A binder for this site on the antitermination protein NusG from Flavobacteriales faces a mixed surface: nonpolar side chains lie right beside lysines, an arginine and a glutamate. The chemical problem is to cover the greasy part without stripping water from charges that find no partner in return.

The target sequence is: MSWYALQTKPRNEKKVARVLEILGIIVYCPLITEIYQWSDRKKKIVRPLIPSYIFLKLDAHQYNLVFDVPGVVRYLFWQGKPAVVRDSEIEVMKIWLSDEIIDAKVENLQPGDVFKVSKGLFKGKEGIVYEVNKNRVQLLLKEFGIKITITRKQRKKVFS

The starting minibinder, 63 residues long, is: QFLFELDKKNPKASLDEFKKAVRERVGDEKKADLLDELIEEYRDDSPDEKDLMVKLINKLLNQ

Modelled complex:
């Protein structure tokens, strides 16, 4: 089984994900929590980290089942084949996007991003996690064409 | 079999009735919570989109 990226209509990511989960498909919709100060109150907003995309882990005979679900557009393709995301990349997103206070940035891959990682101090597997330090990770999803930078916000406290 | 239709004259109250009917039909609280969240995502959508959602859930519950 492999992870695939499924494009949905805008603002349909959670609708599609919930229907697919009810159908028994393994789904991951990466979410980010943003806190806004409105007047004298804080407002918590949860949104998809990657607009219009969710991730599915499925067998070959489940592949076409998604098209019965309203709001599904298409699978993302890379070089004539469905784009694949690795289990380790999904797991890193799940761990780093947990309930901790974090900052997350999604950018298009630049031509040099993969080359820079391959030649830099932190050489690694293409399209995989680079732990920049204990508070910062960078994911290069080559077949998706994006990079994701997740930073943990830490506060120095002395407890005794 | 489970078959529910929205009242086109009062669609918002009909959605709340639908959520209640779905929860009573479904024995699994976790699945019922997921269905509740799904139904709520359609509250501000067009009547046609709500009808499609209701037909989808009717189909899912009759499998």
């Amino acid at each position: 089984m492999s992870w695939y990226a499924l494009q949905t209509k805008p603002r349909n990511e959670k609708k599609v994900a919930r229907v697919l989960e009810i159908l028994g498909i393994i789904v991951y919709c990466p979410l980010i929590t943003e806190i806004y100060q409105w007047s004298d109150r804080k407002k918590k907003i949860v949104r998809p980290l990657i607009p219009s995309y969710i991730f599915l882990k499925l067998d070959a005979h489940q592949y076409n089942l998604v098209f019965d679900v309203p709001g599904v557009v298409r699978y993302l393709f890379w070089q004539g084949k469905p784009a694949v995301v690795r289990d380790s990349e999904i797991e890193v997103m799940k761990i780093w996007l947990s309930d901790e206070i974090i900052d997350a940035k999604v950018e298009n891959l630049q031509p040099g991003d993969v080359f820079k990682v391959s030649k830099g101090l932190f050489k690694g597997k293409e399209g995989i996690v680079y732990e920049v330090n204990k508070n910062r990770v960078q994911l290069l999803l080559k077949e998706f064409g994006i990079k994701i930078t997740i930073t943990r916000k830490q506060r120095k406290k002395v407890f005794s | 079999q489970f078959l529910f239709e929205l009242d086109k004259k009062n669609p918002k109250a009909s959605l709340d009735e639908f959520k209640k009917a779905v929860r009573e039909r479904v024995g699994d609280e976790k699945k019922a919570d997921l269905l509740d969240e799904l139904i709520e995502e359609y509250r501000d959508d067009s009547p046609d989109e709500k009808d499609l959602m209701v037909k989808l859930i009717n189909k899912l519950l009759n499998q």

The site comprises the target's helical residues Lys14, Lys15, Arg18, Val19, Glu21, Ile22 and Leu23, plus Pro70 in a loop. All structures and outcomes here are computed, not measured. Each candidate makes one or more replacements in the parent, meaning the best binder design so far.

Binder Glu37, in helix 2, lies against target Arg18 and forms a salt bridge with it. Could E37N cost the binder some of its grip? Yes, the predicted grip loosens greatly. No reliable binding arrangement emerges, and the starting design remains the parent. A neutral amide probably cannot stand in for the charge pair in this setting.

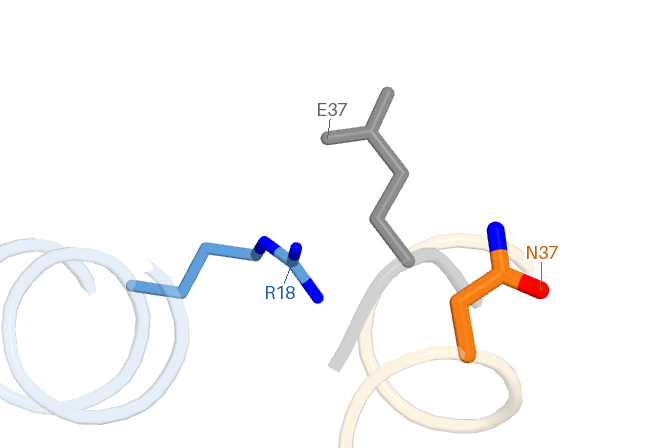
E37N is shown with target Arg18, with the old side chain in gray, the new one in orange and target residues in blue. Here and below, any dashes link polar atoms that lie close in one sampled model; some don't hold up in repeat predictions, and the text doesn't count them.

Binder Leu52, in helix 3, has no consistent contact with the target. Does L52E tighten or loosen the modelled complex? It tightens it greatly, and this candidate becomes the parent. Glu52 makes no lasting contact either, and binder Leu38 stops touching target Lys15, so the contacts do not explain the gain. Added negative charge may suit this positive site from a distance.

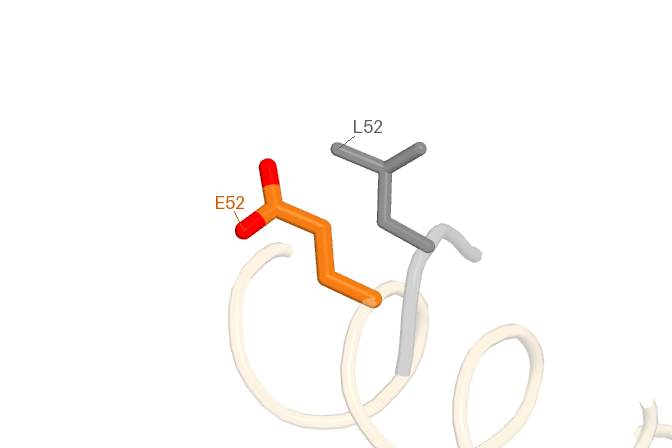
L52E is shown, with no target residue near enough to draw.

In the new parent, binder Glu37 still pairs with target Arg18 but also sits near the like charge of target Glu21. Does E37N enhance binding on this background? No, it reduces predicted binding and is set aside. Asn37 only grazes Arg18, so losing the salt bridge seems to outweigh any relief from repulsion.

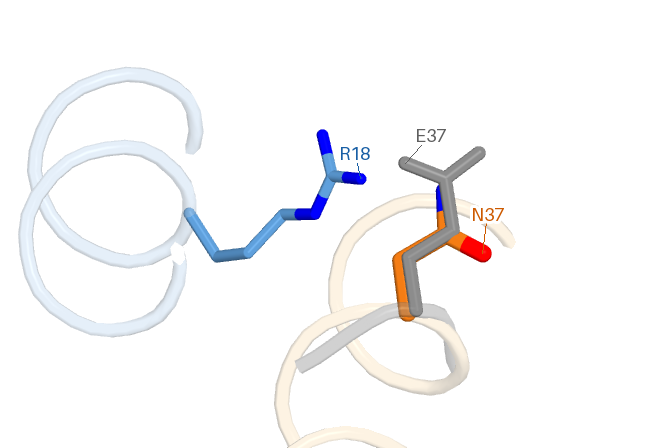
E37N is shown beside target Arg18.

Binder Leu38, in helix 2, nestles against target Arg18, Val19 and Ile22. Is L38K a gain or a loss for binding? Seemingly a large loss, as the prediction no longer places the binder with confidence. Lysine would bring a charge onto nonpolar surface and next to a positive arginine, both probably costly.

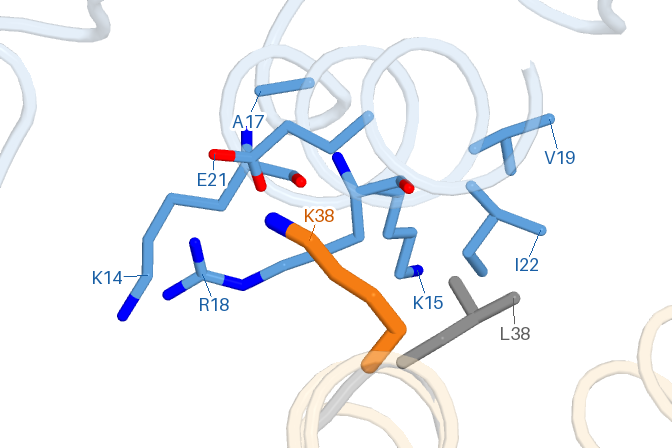
L38K is laid onto the parent's pose, among target residues including Arg18, Val19 and Ile22.

Binder Leu35, in helix 2, rests on target Ile22. Could L35M weaken the binder's hold? No, the predicted hold tightens, and the replacement is carried forward. Met35 keeps the contact with Ile22, and binder Leu60 now reaches that residue too. The longer, flexible methionine may let the nonpolar side chains settle together better.

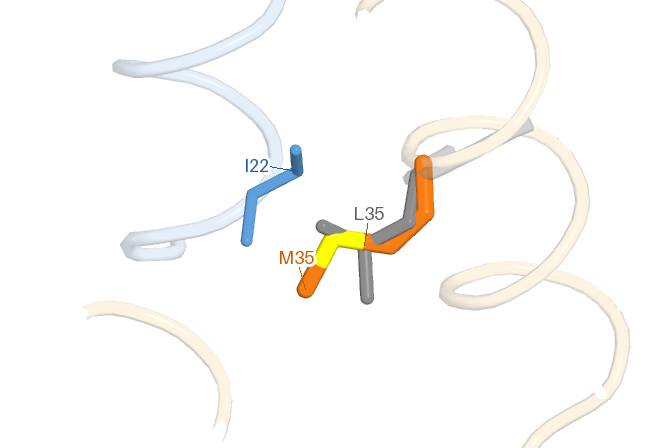
L35M is shown with target Ile22.

The next candidate is F18L/M35F/E37N/N58Q. Binder Met35 touches target Ile22 and binder Glu37 pairs with target Arg18, while the binder's Phe18 in helix 1 and Asn58 in helix 3 have no regular target partner. Does this set tighten or loosen the modelled complex? It tightens it, and all four replacements pass into the parent.

Phe35 lies on Ile22, Asn37 only brushes Arg18, and the binder's Leu18 and Gln58 stay out of steady contact. Binder Glu41 leaves target Lys15 and regains the salt bridge to Arg18 that it had at the start, while binder Leu60 leaves target Leu23. Glu41 may thus compensate for the missing Glu37, but no single replacement can be given the credit.

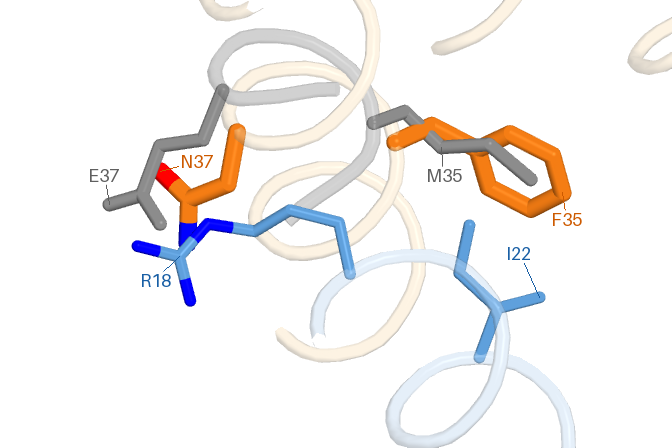
E37N and M35F are shown with target Arg18 and Ile22.

Binder Tyr42, in helix 2, leans on target Lys15. Does Y42Q enhance binding? No, predicted binding falls sharply. Gln42 still touches Lys15, but binder Asp45 loses its salt bridge to that lysine. The aromatic ring may hold the flexible lysine where the aspartate can reach it.

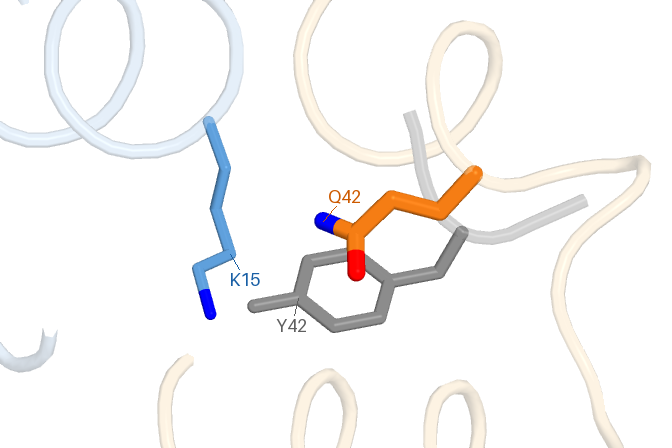
Y42Q is shown with target Lys15.

Binder Leu34, in helix 2, contacts target Glu21 and Ile22, and binder Leu56, in helix 3, contacts target Pro70. The binder's Phe2, in a loop, and Arg43, in helix 2, lack steady target contacts. Would F2L/L34I/R43Y/L56E be a gain or a loss? The prediction suggests a heavy loss, with no dependable bound position. A charge beside Pro70 and a less helix-friendly isoleucine could both contribute, but the effects cannot be separated.

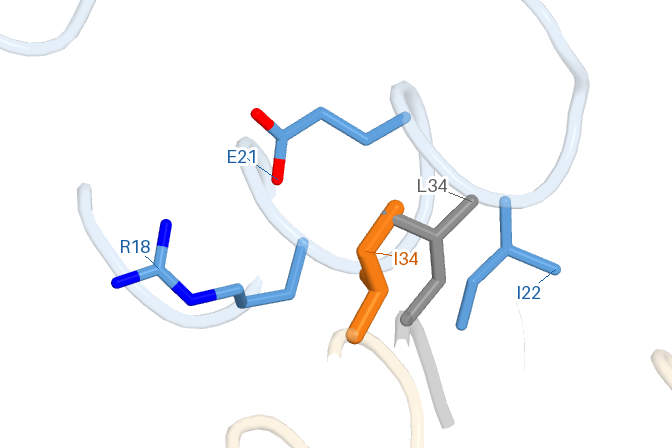
L34I is shown with target Arg18, Glu21 and Ile22.

L34M/L38G/L56E/L60V changes four binder leucines. On the target, Leu34 covers Glu21 and Ile22; Leu38 covers Arg18, Val19 and Ile22; Leu56 meets Pro70; and Leu60, in helix 3, meets Val19 and Ile22. Could this set cost the binder some grip? Yes, the predicted grip loosens greatly, and no convincing complex forms. Glycine and valine remove nonpolar bulk, and glycine also destabilizes helices, so the binding face is probably eroded, though no one replacement can be blamed.

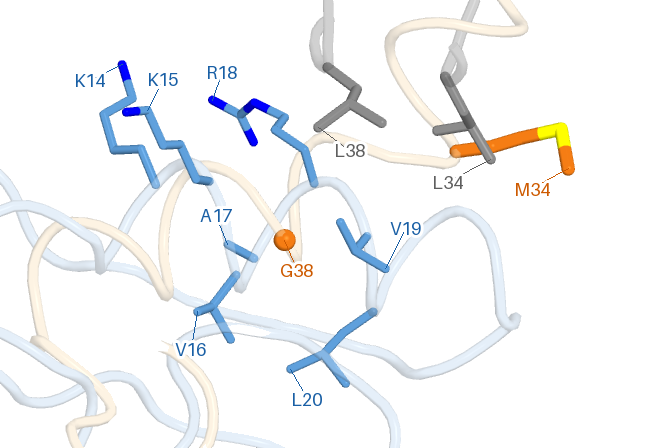
L38G and L34M are laid onto the parent's pose, near target residues including Lys15, Arg18 and Val19.

In L6F/E17K/K31V/L56E, only binder Leu56 starts with a regular partner, target Pro70. The binder's Leu6, Glu17 and Lys31 sit in a loop, helix 1 and helix 2, respectively. Does the modelled complex tighten or loosen? It loosens, and the parent stays. Glu56 still lies against Pro70, and the other new residues make no lasting contact. Binder Lys59 gains a hydrogen bond to the backbone of target Asp68, and binder Leu60 reaches target Leu23. A carboxylate against the proline ring may outweigh these additions, although L56E is not isolated here.

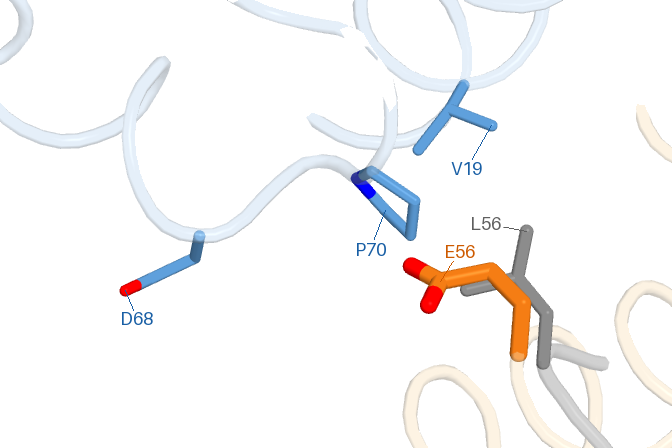
L56E is shown with target Val19, Asp68 and Pro70.

Binder Lys8 sits in a loop, without a consistent target contact. Does K8E enhance binding? No, predicted binding is essentially unaltered, and the replacement is not kept. Glu8 finds no partner either, which suggests that extra negative charge does not help at just any position.

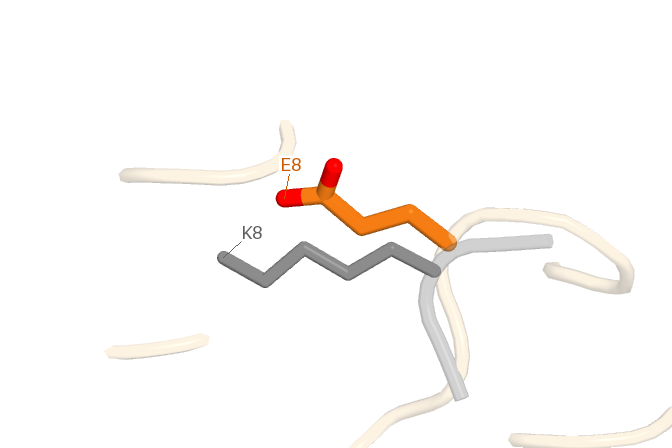
K8E is shown, with no target residue close enough to appear.

Binder Glu41, in helix 2, lies against target Lys14 and Arg18 and forms salt bridges with them. Is E41S a gain or a loss? Seemingly a loss in predicted binding. Ser41 merely skims target Lys15, presumably because a short, neutral side chain has neither the reach nor the charge to keep the old partners.

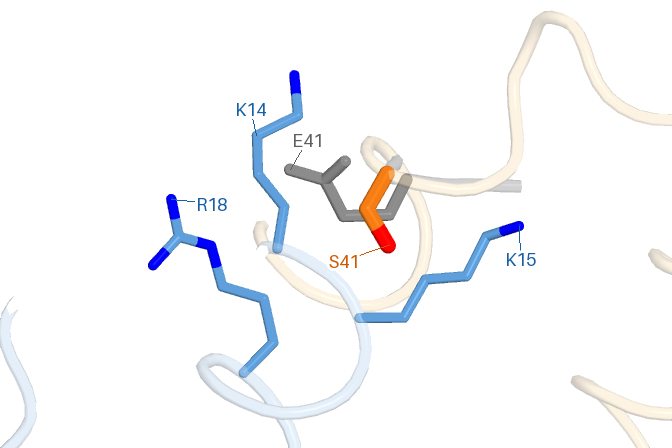
E41S is shown with target Lys14, Lys15 and Arg18.

Binder Asp45, in the loop after helix 2, forms a salt bridge with target Lys15. Could D45Y weaken the binder's hold? Yes, the predicted hold loosens. Tyr45 touches Lys15 but cannot pair with its charge. Binder Glu41 also shifts toward Lys15 and lets go of target Arg18, while binder Leu56 picks up target Val19. The new packing apparently does not repay the lost charge pairing.

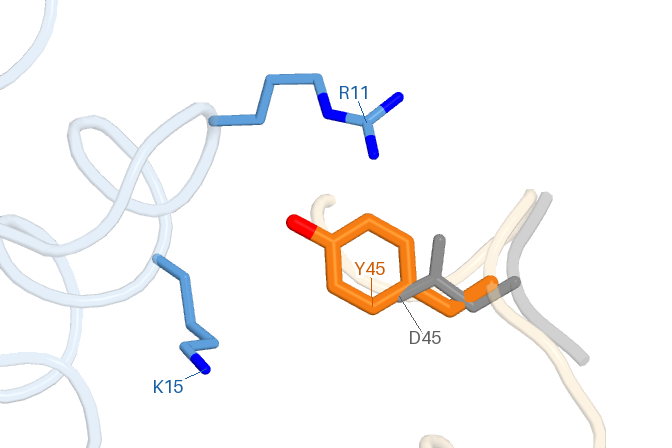
D45Y is shown with target Arg11 and Lys15.

Binder Glu49, in helix 3, makes only glancing contact with target Lys15. Does E49W tighten or loosen the complex? Neither; the modelled complex is about as favorable as before, and the parent keeps Glu49. Trp49 also just grazes Lys15, so this position seems too peripheral for size or charge to matter much.

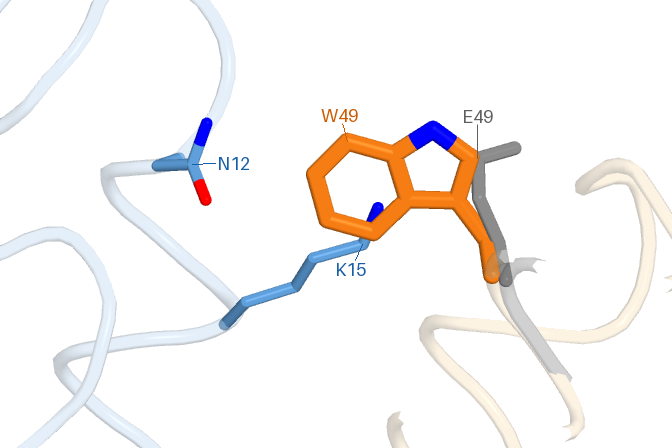
E49W is shown with target Asn12 and Lys15.

Binder Leu38 still sits against target Arg18, Val19 and Ile22. Does L38Q enhance binding? No, it greatly reduces predicted binding. Gln38 touches the same residues, and the binder's Leu56 and Leu60 even add contacts with target Val19 and Leu23, respectively. As with lysine at this position, the likely trouble is a polar group on nonpolar surface: touching the same neighbors does not mean suiting them.

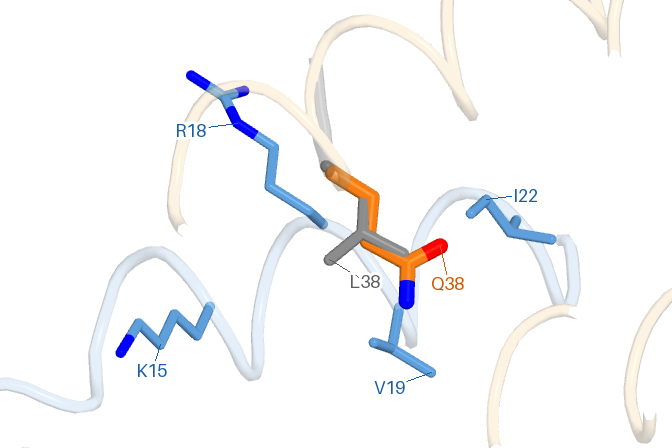
L38Q is shown with target Lys15, Arg18, Val19 and Ile22.

E41W replaces the binder glutamate that bridges target Lys14 and Arg18. Would that be a gain or a loss? By the prediction, a large loss. Trp41 rests on target Lys15 instead, binder Leu38 loses Arg18, and binder Asp45 loses its salt bridge to Lys15. Beyond removing a charge, the bulky ring appears to disturb its neighbors, which may be why it fares worse than serine.

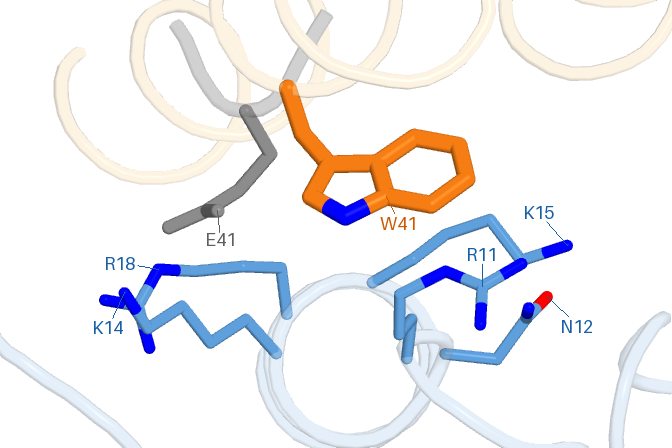
E41W is shown among target residues including Lys14, Lys15 and Arg18.

E41D acts on the same binder partner of target Lys14 and Arg18, keeping the charge on a side chain one carbon shorter. Could it cost some grip? Yes, the predicted grip loosens. Asp41 touches target Lys15 and Arg18 and keeps the Arg18 salt bridge, but no longer pairs with Lys14. Binder Leu60 also trades target Ile22 for Leu23. Reach seems to matter here as well as charge.

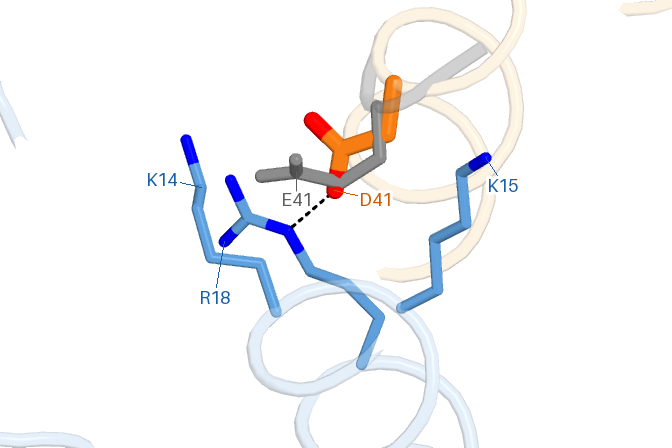
E41D is shown with target Lys14, Lys15 and Arg18.

Binder Phe35 rests on target Ile22, and binder Glu41 pairs with target Lys14 and Arg18. The binder's Tyr42 leans on target Lys15, which its Glu49 only brushes. Does F35Q/E41D/Y42N/E49D tighten or loosen the modelled complex? It loosens it greatly, leaving the binder's placement uncertain. E41D is unfavorable alone, and exchanging aromatic rings for polar amides probably adds to the damage, though the shares are unknown.

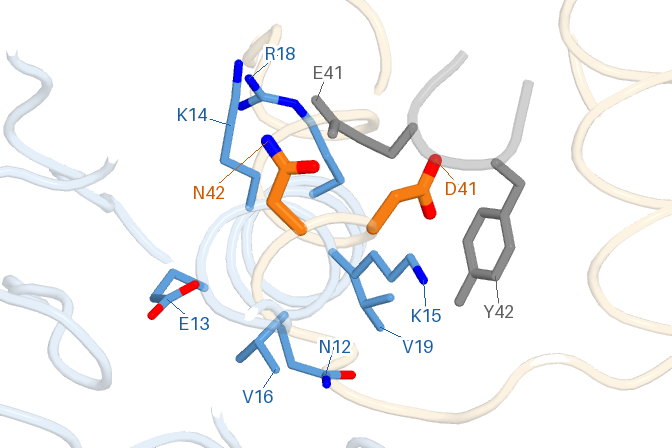
E41D and Y42N are laid onto the parent's pose, near target residues including Lys14, Lys15 and Arg18.

F35T/E41D/L56F/L60R alters the binder's Phe35, on target Ile22; its Glu41, on target Lys14 and Arg18; its Leu56, on target Pro70; and its Leu60, on target Val19 and Ile22. Does this candidate enhance binding? No, predicted binding drops steeply, and no trustworthy arrangement is found. Besides the shortened acid, a small polar threonine and a charged arginine plausibly suit the nonpolar patch poorly, but neither is tested alone.

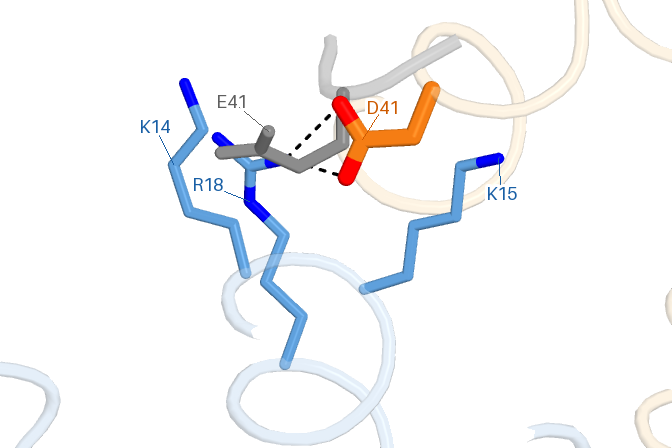
E41D from this candidate is shown with target Lys14, Lys15 and Arg18.

The best design overall carries F18L/L35F/E37N/L52E/N58Q relative to the start. It is predicted to bind far better than the starting design, and its interface is modelled with confidence.

Its sequence is: QFLFELDKKNPKASLDELKKAVRERVGDEKKADLFDNLIEEYRDDSPDEKDEMVKLIQKLLNQ

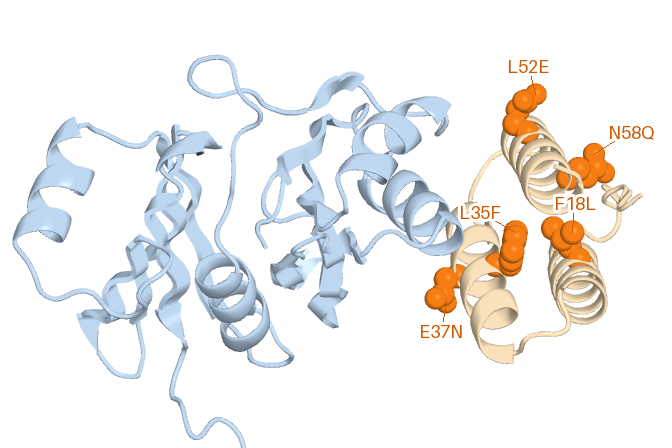
The whole final complex is shown with the target in pale blue, the binder in pale orange and the side chains that differ from the start as orange spheres.

The predictions favor a binder with a nonpolar face over target Val19 and Ile22. Binder Leu38 is central to it, flanked by Leu34, Phe35 and Leu60, while binder Leu56 covers target Pro70. At binder position 35, methionine improves on leucine, and phenylalanine succeeds as part of a group. Outside the steady contacts, glutamate at binder position 52 is strongly favored over leucine, for reasons that remain unclear.

Beside that face, the predictions favor acids placed to meet the target's positive charges. Binder position 41 needs the length and charge of glutamate to span target Lys14 and Arg18, and binder Asp45 pairs with target Lys15, with the ring of binder Tyr42 alongside. They disfavor polar or charged side chains at position 38, shorter or bulkier ones at 41, and loss of the ring at 42 or the acid at 45. Charges at 56 and 60 also look unwise, though that evidence comes only from combined replacements. Giving up Glu37 is unfavorable alone, and is tolerated only in a combination where Glu41 holds target Arg18.